Scientist: What part of the target does this antibody Fv cover?

Colleague: A mostly helical surface on a serine protease from Roseobacteraceae, where nonpolar side chains lie among charged ones. The structures and effects we discuss are all computed, and no experiment backs them.

Scientist: The target sequence is: MLNGLRAEAGLAPLSASSALEKAARRHARDMARRGFFAHSGSDGSDVMDRARRAGYRPCQIAENIAKGQRSVEEVVADWMTSPGHRRNMLNDGVRDYGMVRGDGNVWVLVLGRDGC

The starting Fv, numbered sequentially along each chain, is: VH: EVQLQQSGAELVKPGASVKLSCTASGFDFTLSYIHWVKQRPEQGLEWIGRINPRNGKTRYDPKFQGKATITADTSSNSAYLQVSSLTSEDTAVYYCARSYYLLPVPMYWGQGTSVTVSS VL: DIQMTQTTSSLSASLGDRVTISCRASQDIYENLNWYQQKPDGTVKLLIYYADMLRSGVPSRFSGSGSGTDYSLTISNLEQEDVATYFCQQMYKYPLTFGGGTKLEIK

In silico complex, binder last:
Amino acid sequence: MLNGLRAEAGLAPLSASSALEKAARRHARDMARRGFFAHSGSDGSDVMDRARRAGYRPCQIAENIAKGQRSVEEVVADWMTSPGHRRNMLNDGVRDYGMVRGDGNVWVLVLGRDGC
Amino acid sequence: EVQLQQSGAELVKPGASVKLSCTASGFDFTLSYIHWVKQRPEQGLEWIGRINPRNGKTRYDPKFQGKATITADTSSNSAYLQVSSLTSEDTAVYYCARSYYLLPVPMYWGQGTSVTVSS
Amino acid sequence: DIQMTQTTSSLSASLGDRVTISCRASQDIYENLNWYQQKPDGTVKLLIYYADMLRSGVPSRFSGSGSGTDYSLTISNLEQEDVATYFCQQMYKYPLTFGGGTKLEIK
């Protein structure tokens, strides 16, 4: 899905990362369980912190969050209308991704590159 | 090679209907939006509407509601524009264009079909 | 409906010139803006999408910029093949709408 979008834009495909998916899932769970919606975790962590805790060594990291969309198609479409979210999905510097749909239809996408 | 091949020029009478076709190749038709755009002589471009061929859902500019009908046939990779109750205001070139459903920019355009409404 | 205005309807310039074509939206469109080139033969091509993203295969002398309601297309080092009409188009809200076009000619 993301790779179809990126191919259309002439960008390199992303690899699924179990570490980035884990980071995304933990944040989605945190937001759903604690009833908040923000990039900052309930513990003050940012996406970089969460990726490191999940075993990723990020040199670049980005995060998109959303709430309420009922499908991957809907959430990606909404992100594409937003300049910041769109820039993250169309970033030529990232190589890996993790994406989850959590409880309460909270969505988290983490994009990254390691080893730089 | 992505292609949108449009049907040939039409000369039609006032009050009639015309049905234009747009046949796609080189991409997954079901992962697309197909747009229709009108351009009157020496004028700008007007978006008529678009269809999602996968589910048949359409969106129209209200100005074309009831005037234009967009359909698609996934078995032939074709989209269609029907324009009814033709008047001289309908004399135009009609373009189809394709966007990927998750990157909804009309990146690929057909060559256009000239429609002339004449008595 | 979101109105798109290109106040310059025609523009004449010399080979090698740098030209800028302006486009204004009636409301914020959050950089959901495309630029198209229509050659004299009627061929339409996308040049720029999302205000500043250059389509693969388009020469780098084309660039886009802007935010909010004000957007522009810049063509540097103008070439004969750039004779065309240029349209902006918003895709923030339906119905999708185009600017009136700017016809570029070379002296």
């Amino acid at each position: 899905m993301l790779n179809g979008l990126r191919a259309e834009a002439g960008l390199a495909p992303l690899s699924a990362s179990s570490a980035l998916e884990k980071a995304a899932r933990r944040h989605a769970r945190d937001m759903a369980r604690r009833g908040f919606f923000a990039h900052s975790g309930s513990d003050g962590s940012d996406v970089m912190d969460r990726a490191r805790r999940a075993g990723y060594r990020p040199c670049q990291i980005a995060e998109n969050i959303a709430k309420g969309q009922r499908s991957v198609e809907e959430v990606v479409a909404d992100w594409m209308t937003s300049p910041g979210h769109r820039r993250n999905m169309l970033n030529d510097g990232v190589r890996d991704y993790g994406m989850v749909r959590g409880d309460g239809n909270v969505w988290v996408l983490v994009l990254g590159r390691d080893g730089c | 090679e992505v292609q949108l091949q449009q049907s040939g020029a039409e000369l039609v009478k006032p009050g009639a209907s015309v049905k234009l076709s747009c046949t796609a190749s080189g991409f997954d038709f079901t992962l697309s939006y197909i747009h229709w755009v009108k351009q009157r002589p020496e004028q700008g471009l007007e978006w008529i509407g678009r269809i999602n061929p996968r589910n048949g859902k359409t969106r129209y500019d209200p100005k074309f509601q009831g005037k234009a009908t967009i359909t698609a046939d996934t078995s032939s990779n074709s989209a269609y524009l029907q324009v009814s109750s033709l008047t001289s205001e309908d004399t135009a070139v009609y373009y189809c264009a394709r966007s990927y459903y998750l990157l909804p920019v009309p990146m690929y355009w057909g060559q256009g079909t000239s429609v002339t409404v004449s008595s | 409906d979101i109105q798109m205005t290109q106040t310059t309807s025609s523009l004449s310039a010399s080979l090698g010139d740098r030209v800028t074509i302006s486009c204004r939206a009636s409301q914020d469109i959050y950089e959901n803006l495309n630029w198209y080139q229509q050659k004299p033969d009627g061929t339409v091509k996308l040049l720029i999408y999302y205000a500043d993203m250059l389509r693969s295969g388009v020469p780098s002398r084309f660039s886009g910029s802007g935010s909010g309601t004000d957007y522009s297309l810049t063509i540097s080092n103008l070439e004969q093949e750039d004779v065309a009409t240029y349209f902006c188009q918003q895709m923030y809200k339906y119905p999708l709408t185009f600017g009136g076009g700017t016809k570029l000619e070379i002296k």

How do they meet?

Colleague: In VH, CDR-H3 lies against target M1, G4, L5, E8, A9, E73 and V76, with VH R98 forming a salt bridge to E8. VL uses CDR-L1 and CDR-L2 to cover target M80, P83, R86 and L90.

Scientist: What does VH P104R + VL M53R do?

Colleague: It ranks higher and becomes the current lead. In CDR-H3, R104 reaches target A77, where proline had no stable partner, although VH L103 loses target A9. In CDR-L2, R53 rests against target L90 as methionine did. Arginine's long nonpolar stem can suit such surfaces, but neither mutation can be credited separately.

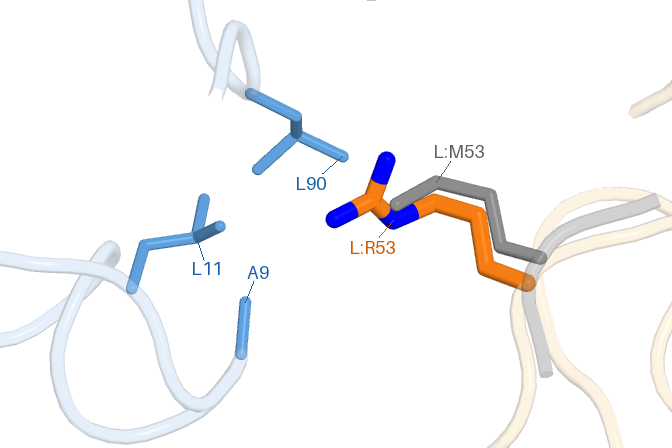
VL M53R near target A9, L11 and L90, with the old side chain gray, the new one orange and target residues blue. In every panel, a dashed line is a polar contact in that particular model; a bond that most other predictions lack is treated as absent in the text.

Scientist: And VH Y100R + VL S56N on that background?

Colleague: The pair is predicted to be strongly deleterious. Y100, in CDR-H3, hydrogen-bonds to the target M1 backbone and touches G4, L5 and E8, whereas arginine keeps only E8. N56, in CDR-L2, loses serine's faint contact with target G10. VH L102 trades target V76 for G4, and VH L103 gains A9 and a backbone hydrogen bond to E8. The salt bridge from VH R98 to E8 disappears, perhaps because a second arginine nearby disturbs it, though the VL mutation could also contribute.

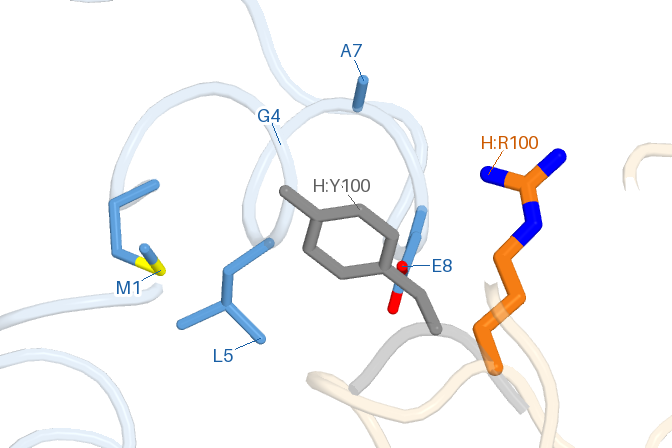
VH Y100R with target M1, G4, L5, A7 and E8.

Scientist: How about VH L103E, in CDR-H3?

Colleague: It ranks far lower. Leucine nestles against target L5 and E8, but with glutamate the model cannot place the antibody reliably. Putting a negative charge beside a leucine and another glutamate is probably costly.

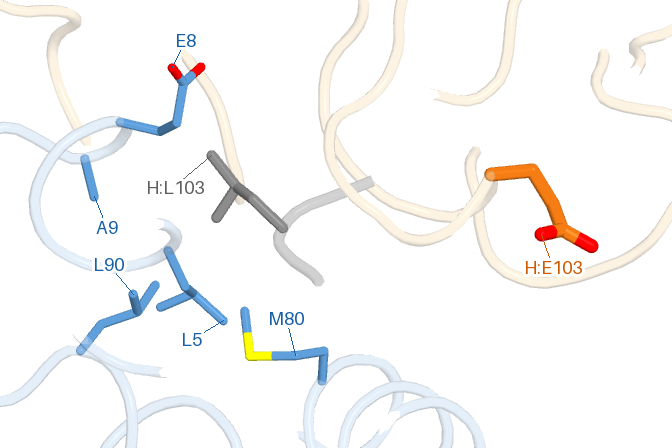
VH L103E laid onto the lead's pose, with target L5, E8, A9, M80 and L90.

Scientist: What happens with VH Y101F, in the same loop?

Colleague: That is predicted to be neutral, so we keep tyrosine. Phenylalanine retains the contact with target E73 and adds M1, suggesting the hydroxyl contributes little.

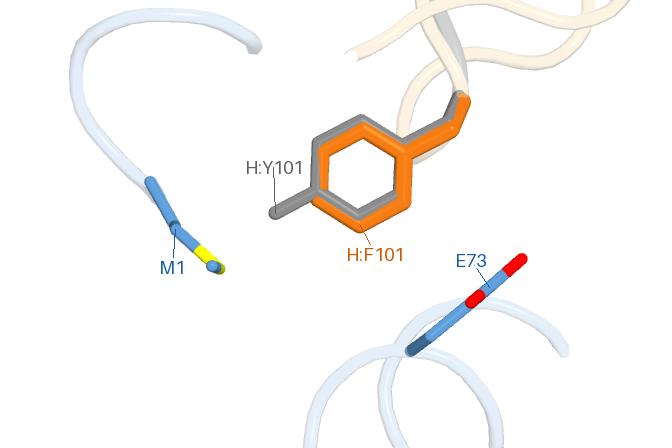
VH Y101F with target M1 and E73.

Scientist: And VH Y108W, at the end of CDR-H3?

Colleague: It is expected to hurt badly. Tyrosine only grazes target E8, yet tryptophan leaves the binding arrangement uncertain. So light a contact does not explain the loss; the larger ring might disturb the loop's base.

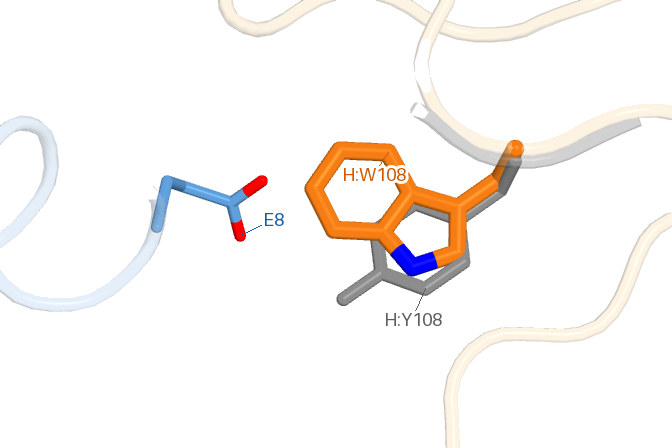
VH Y108W laid onto the lead's pose, with target E8.

Scientist: What about VH Y101N?

Colleague: This mutant comes out behind in the prediction. Asparagine loses the contact with target E73 and finds no lasting replacement. Since phenylalanine is tolerated, the position seems to need a ring's reach and broad surface.

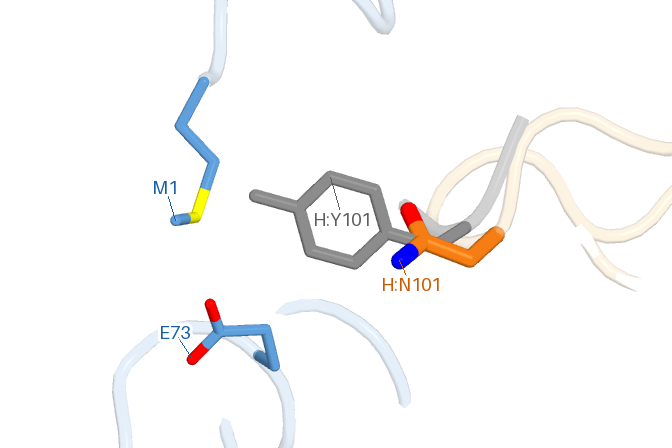
VH Y101N with target M1 and E73.

Scientist: How does VH Y100H fare?

Colleague: It is predicted to strengthen binding, and becomes the current lead. Histidine keeps target E8 but gives up G4, L5 and the hydrogen bond to M1. Meanwhile VH R54, in CDR-H2, gains a salt bridge to target E73. Arginine at VH 100 shed the same contacts, so their loss alone cannot explain either outcome. The compact, mostly uncharged histidine may let the antibody settle toward E73 while sparing the R98 bridge.

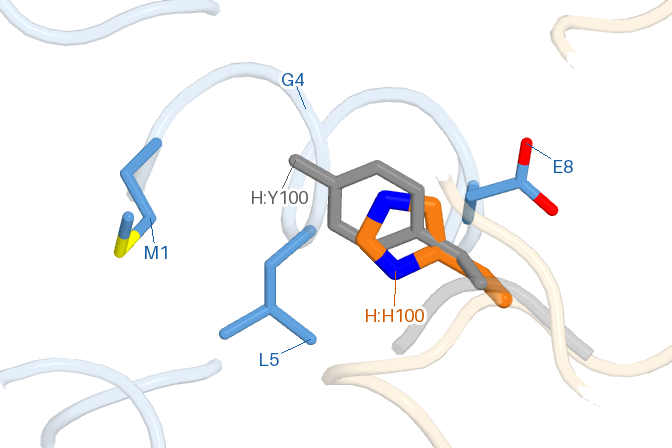
VH Y100H with target M1, G4, L5 and E8.

Scientist: What do you get from VH P53V + VH M107T?

Colleague: The rank is essentially unchanged, and the lead stays. Neither proline nor valine at 53, in CDR-H2, engages the target. In CDR-H3, threonine drops methionine's marginal contact with target E8, apparently at little cost.

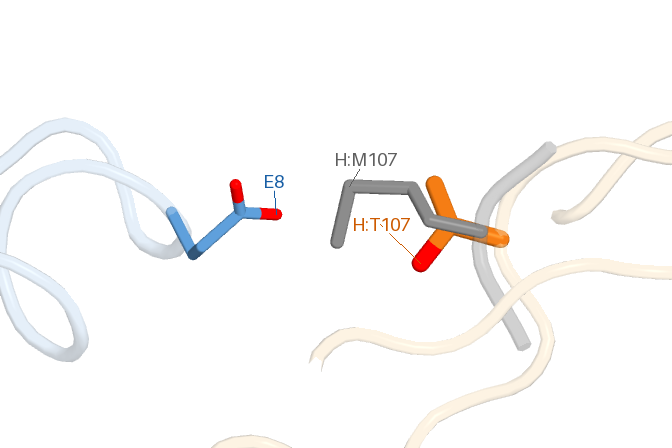
VH M107T with target E8.

Scientist: And VH Y101F, now that H100 sits beside it?

Colleague: It comes out level in the prediction and is not kept. Either ring leans on target E73, so the hydroxyl again looks dispensable.

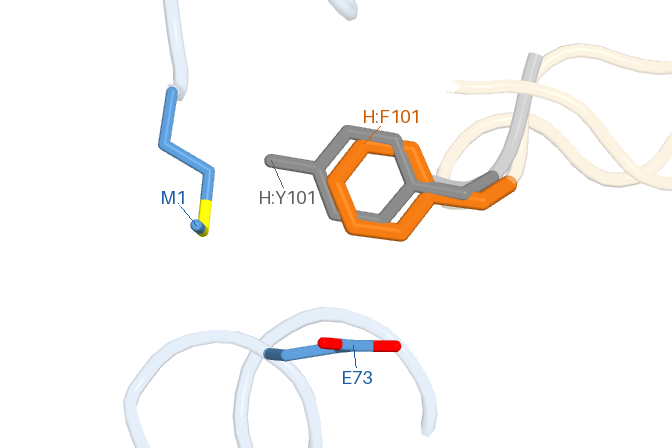
VH Y101F with target M1 and E73.

Scientist: What does VH Y101N + VL Y50P do?

Colleague: It is predicted to weaken binding severely. The mutant removes the VH ring against target E73 and the CDR-L2 ring against target M80 and R86, and no dependable complex emerges. Y101N already hurt in an earlier lead, and proline may add damage by constraining the VL backbone.

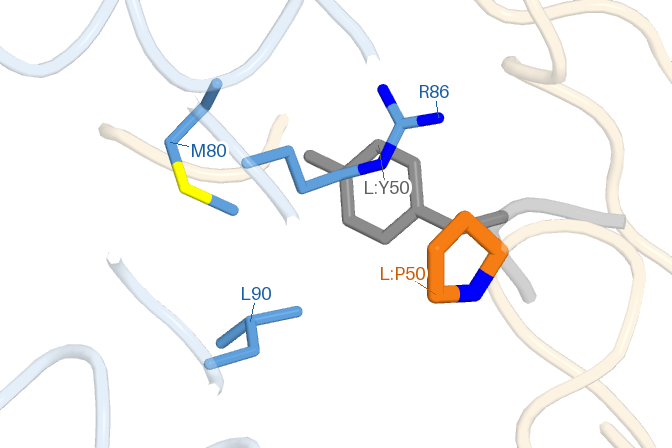
VL Y50P with target M80, R86 and L90.

Scientist: How about VL Y94D, in CDR-L3?

Colleague: The prediction is neutral, so the lead stands. Neither residue holds any contact with the target, which probably explains why such a different side chain is tolerated.

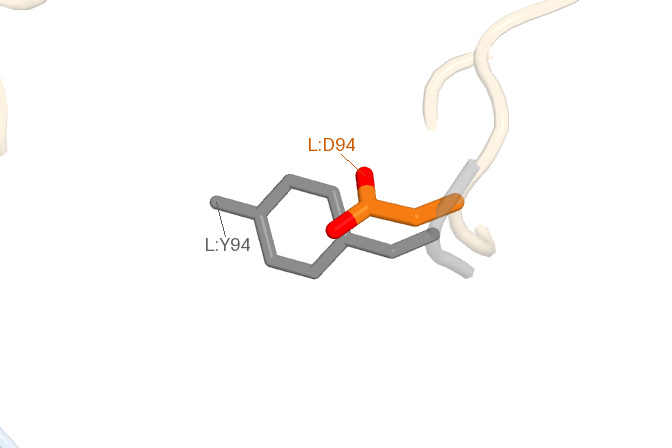
VL Y94D, with no target residue close enough to draw.

Scientist: And VH L103K?

Colleague: It ranks much lower. Leucine's contacts with target L5 and E8 give way to an unresolved docking. Lysine could in principle pair with E8, but both charges fare poorly here, suggesting that nonpolar fit matters more.

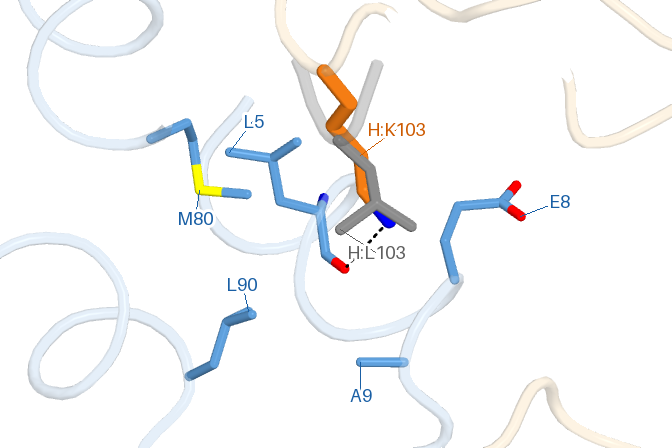
VH L103K with target L5, E8, A9, M80 and L90.

Scientist: What about VH L103P?

Colleague: That is expected to hurt greatly. The model finds no trustworthy placement. Proline is nonpolar, but it probably lacks leucine's reach toward target L5 and E8, and may bend the loop.

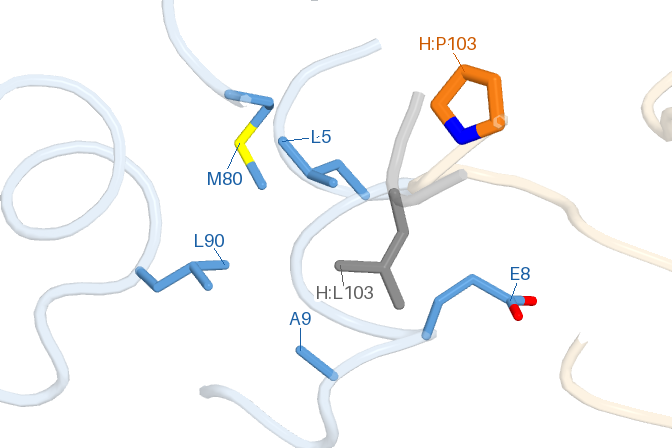
VH L103P laid onto the lead's pose, with target L5, E8, A9, M80 and L90.

Scientist: How does VL N32R + VL Y50P compare?

Colleague: It falls far behind in the prediction. In the lead, N32 of CDR-L1 lies against target T81 and hydrogen-bonds to its backbone and to R86, while Y50 covers M80 and R86. The mutant has no reliably modelled interface. Arginine might crowd the site and repel R86, but the loss of the tyrosine could equally be responsible.

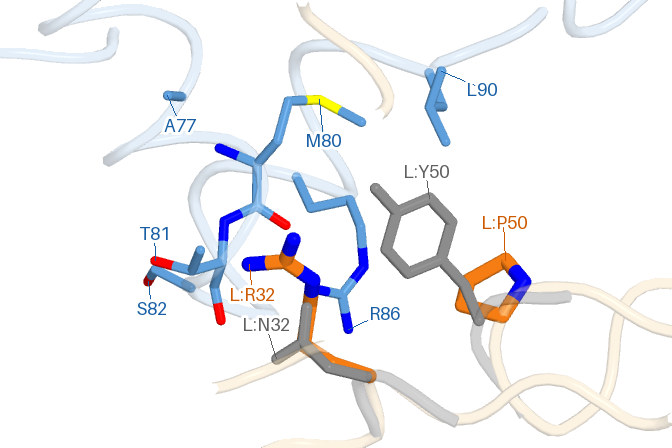
VL N32R + VL Y50P laid onto the lead's pose, with target A77, M80, T81, S82, R86 and L90.

Scientist: And VH L103W + VL Y50H?

Colleague: They are predicted to be highly deleterious together. Tryptophan keeps target L5 and E8, adds A9, M80 and L90, and hydrogen-bonds to the L5 backbone. Histidine stays against target R86 and hydrogen-bonds to it, but loses M80. VL Y30 also loses its backbone hydrogen bond to R86. The bulky tryptophan may displace VL, though the mutations cannot be separated. Extra contacts need not mean a better fit.

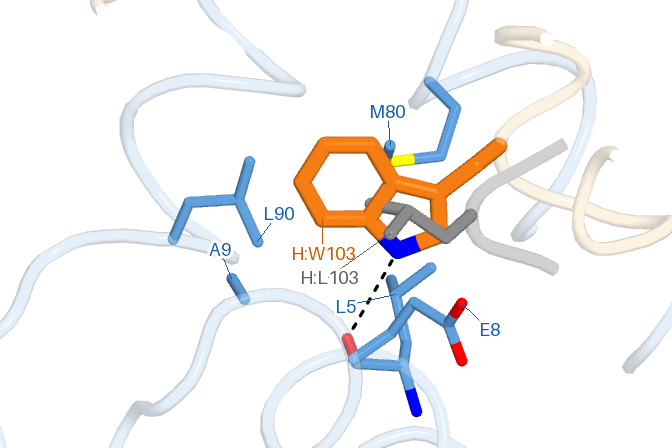
VH L103W with target L5, E8, A9, M80 and L90.

Scientist: What happens with VH K57D + VH S99A?

Colleague: This mutant is predicted to be beneficial and becomes the current lead. Neither position, 57 in CDR-H2 or 99 in CDR-H3, has a persistent target contact before or after, so contacts do not explain the gain. An indirect effect on loop shape or charge balance is possible.

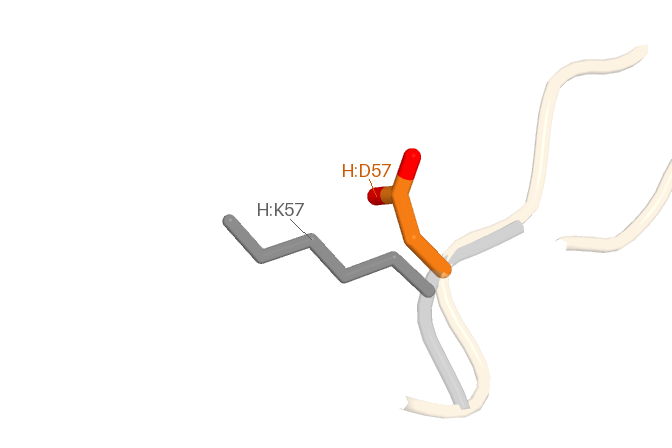
VH K57D, with no target residue close enough to draw.

Scientist: Which design is best overall?

Colleague: That one, carrying VH K57D + S99A + Y100H + P104R and VL M53R. It ranks far higher than the start, with a confidently predicted interface.

Its sequence is: VH: EVQLQQSGAELVKPGASVKLSCTASGFDFTLSYIHWVKQRPEQGLEWIGRINPRNGDTRYDPKFQGKATITADTSSNSAYLQVSSLTSEDTAVYYCARAHYLLRVPMYWGQGTSVTVSS VL: DIQMTQTTSSLSASLGDRVTISCRASQDIYENLNWYQQKPDGTVKLLIYYADRLRSGVPSRFSGSGSGTDYSLTISNLEQEDVATYFCQQMYKYPLTFGGGTKLEIK

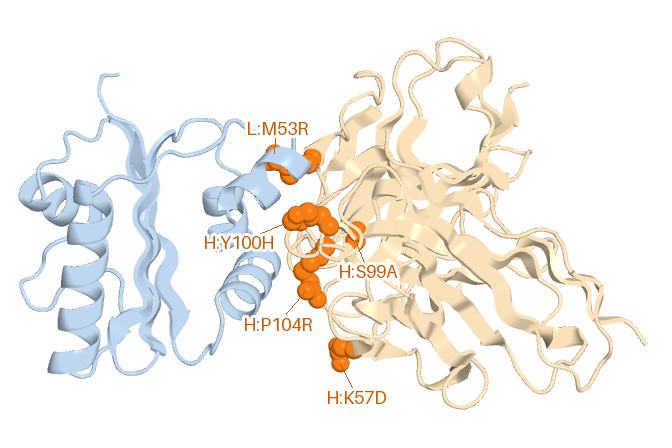
The final complex, with the target pale blue, the binder pale orange and side chains that differ from the start as orange spheres.

Scientist: So what does this target want from a binder?

Colleague: The predictions favor salt bridges to both target glutamates, VH R98 to E8 and VH R54 to E73, with VH Y33 also hydrogen-bonding to E73. Between them, they favor histidine at VH 100, an aromatic ring at 101, and leucines at 102 and 103 covering the nonpolar surface around target L5. The preference is clearest at 103, while 102 is never varied.

On the VL side, the favored design keeps Y30, E31 and N32 hydrogen-bonded to target R86, Y92 against T81, and Y50 over M80 and R86. The arginines at VH 104 and VL 53, against target A77 and L90, are supported only as a pair.

The predictions argue against charge or proline at VH 103, asparagine at VH 101 and tryptophan at VH 108. With less certainty, because these mutations come only in pairs, they also disfavor arginine at VH 100, tryptophan at VH 103, and replacing VL N32 or Y50.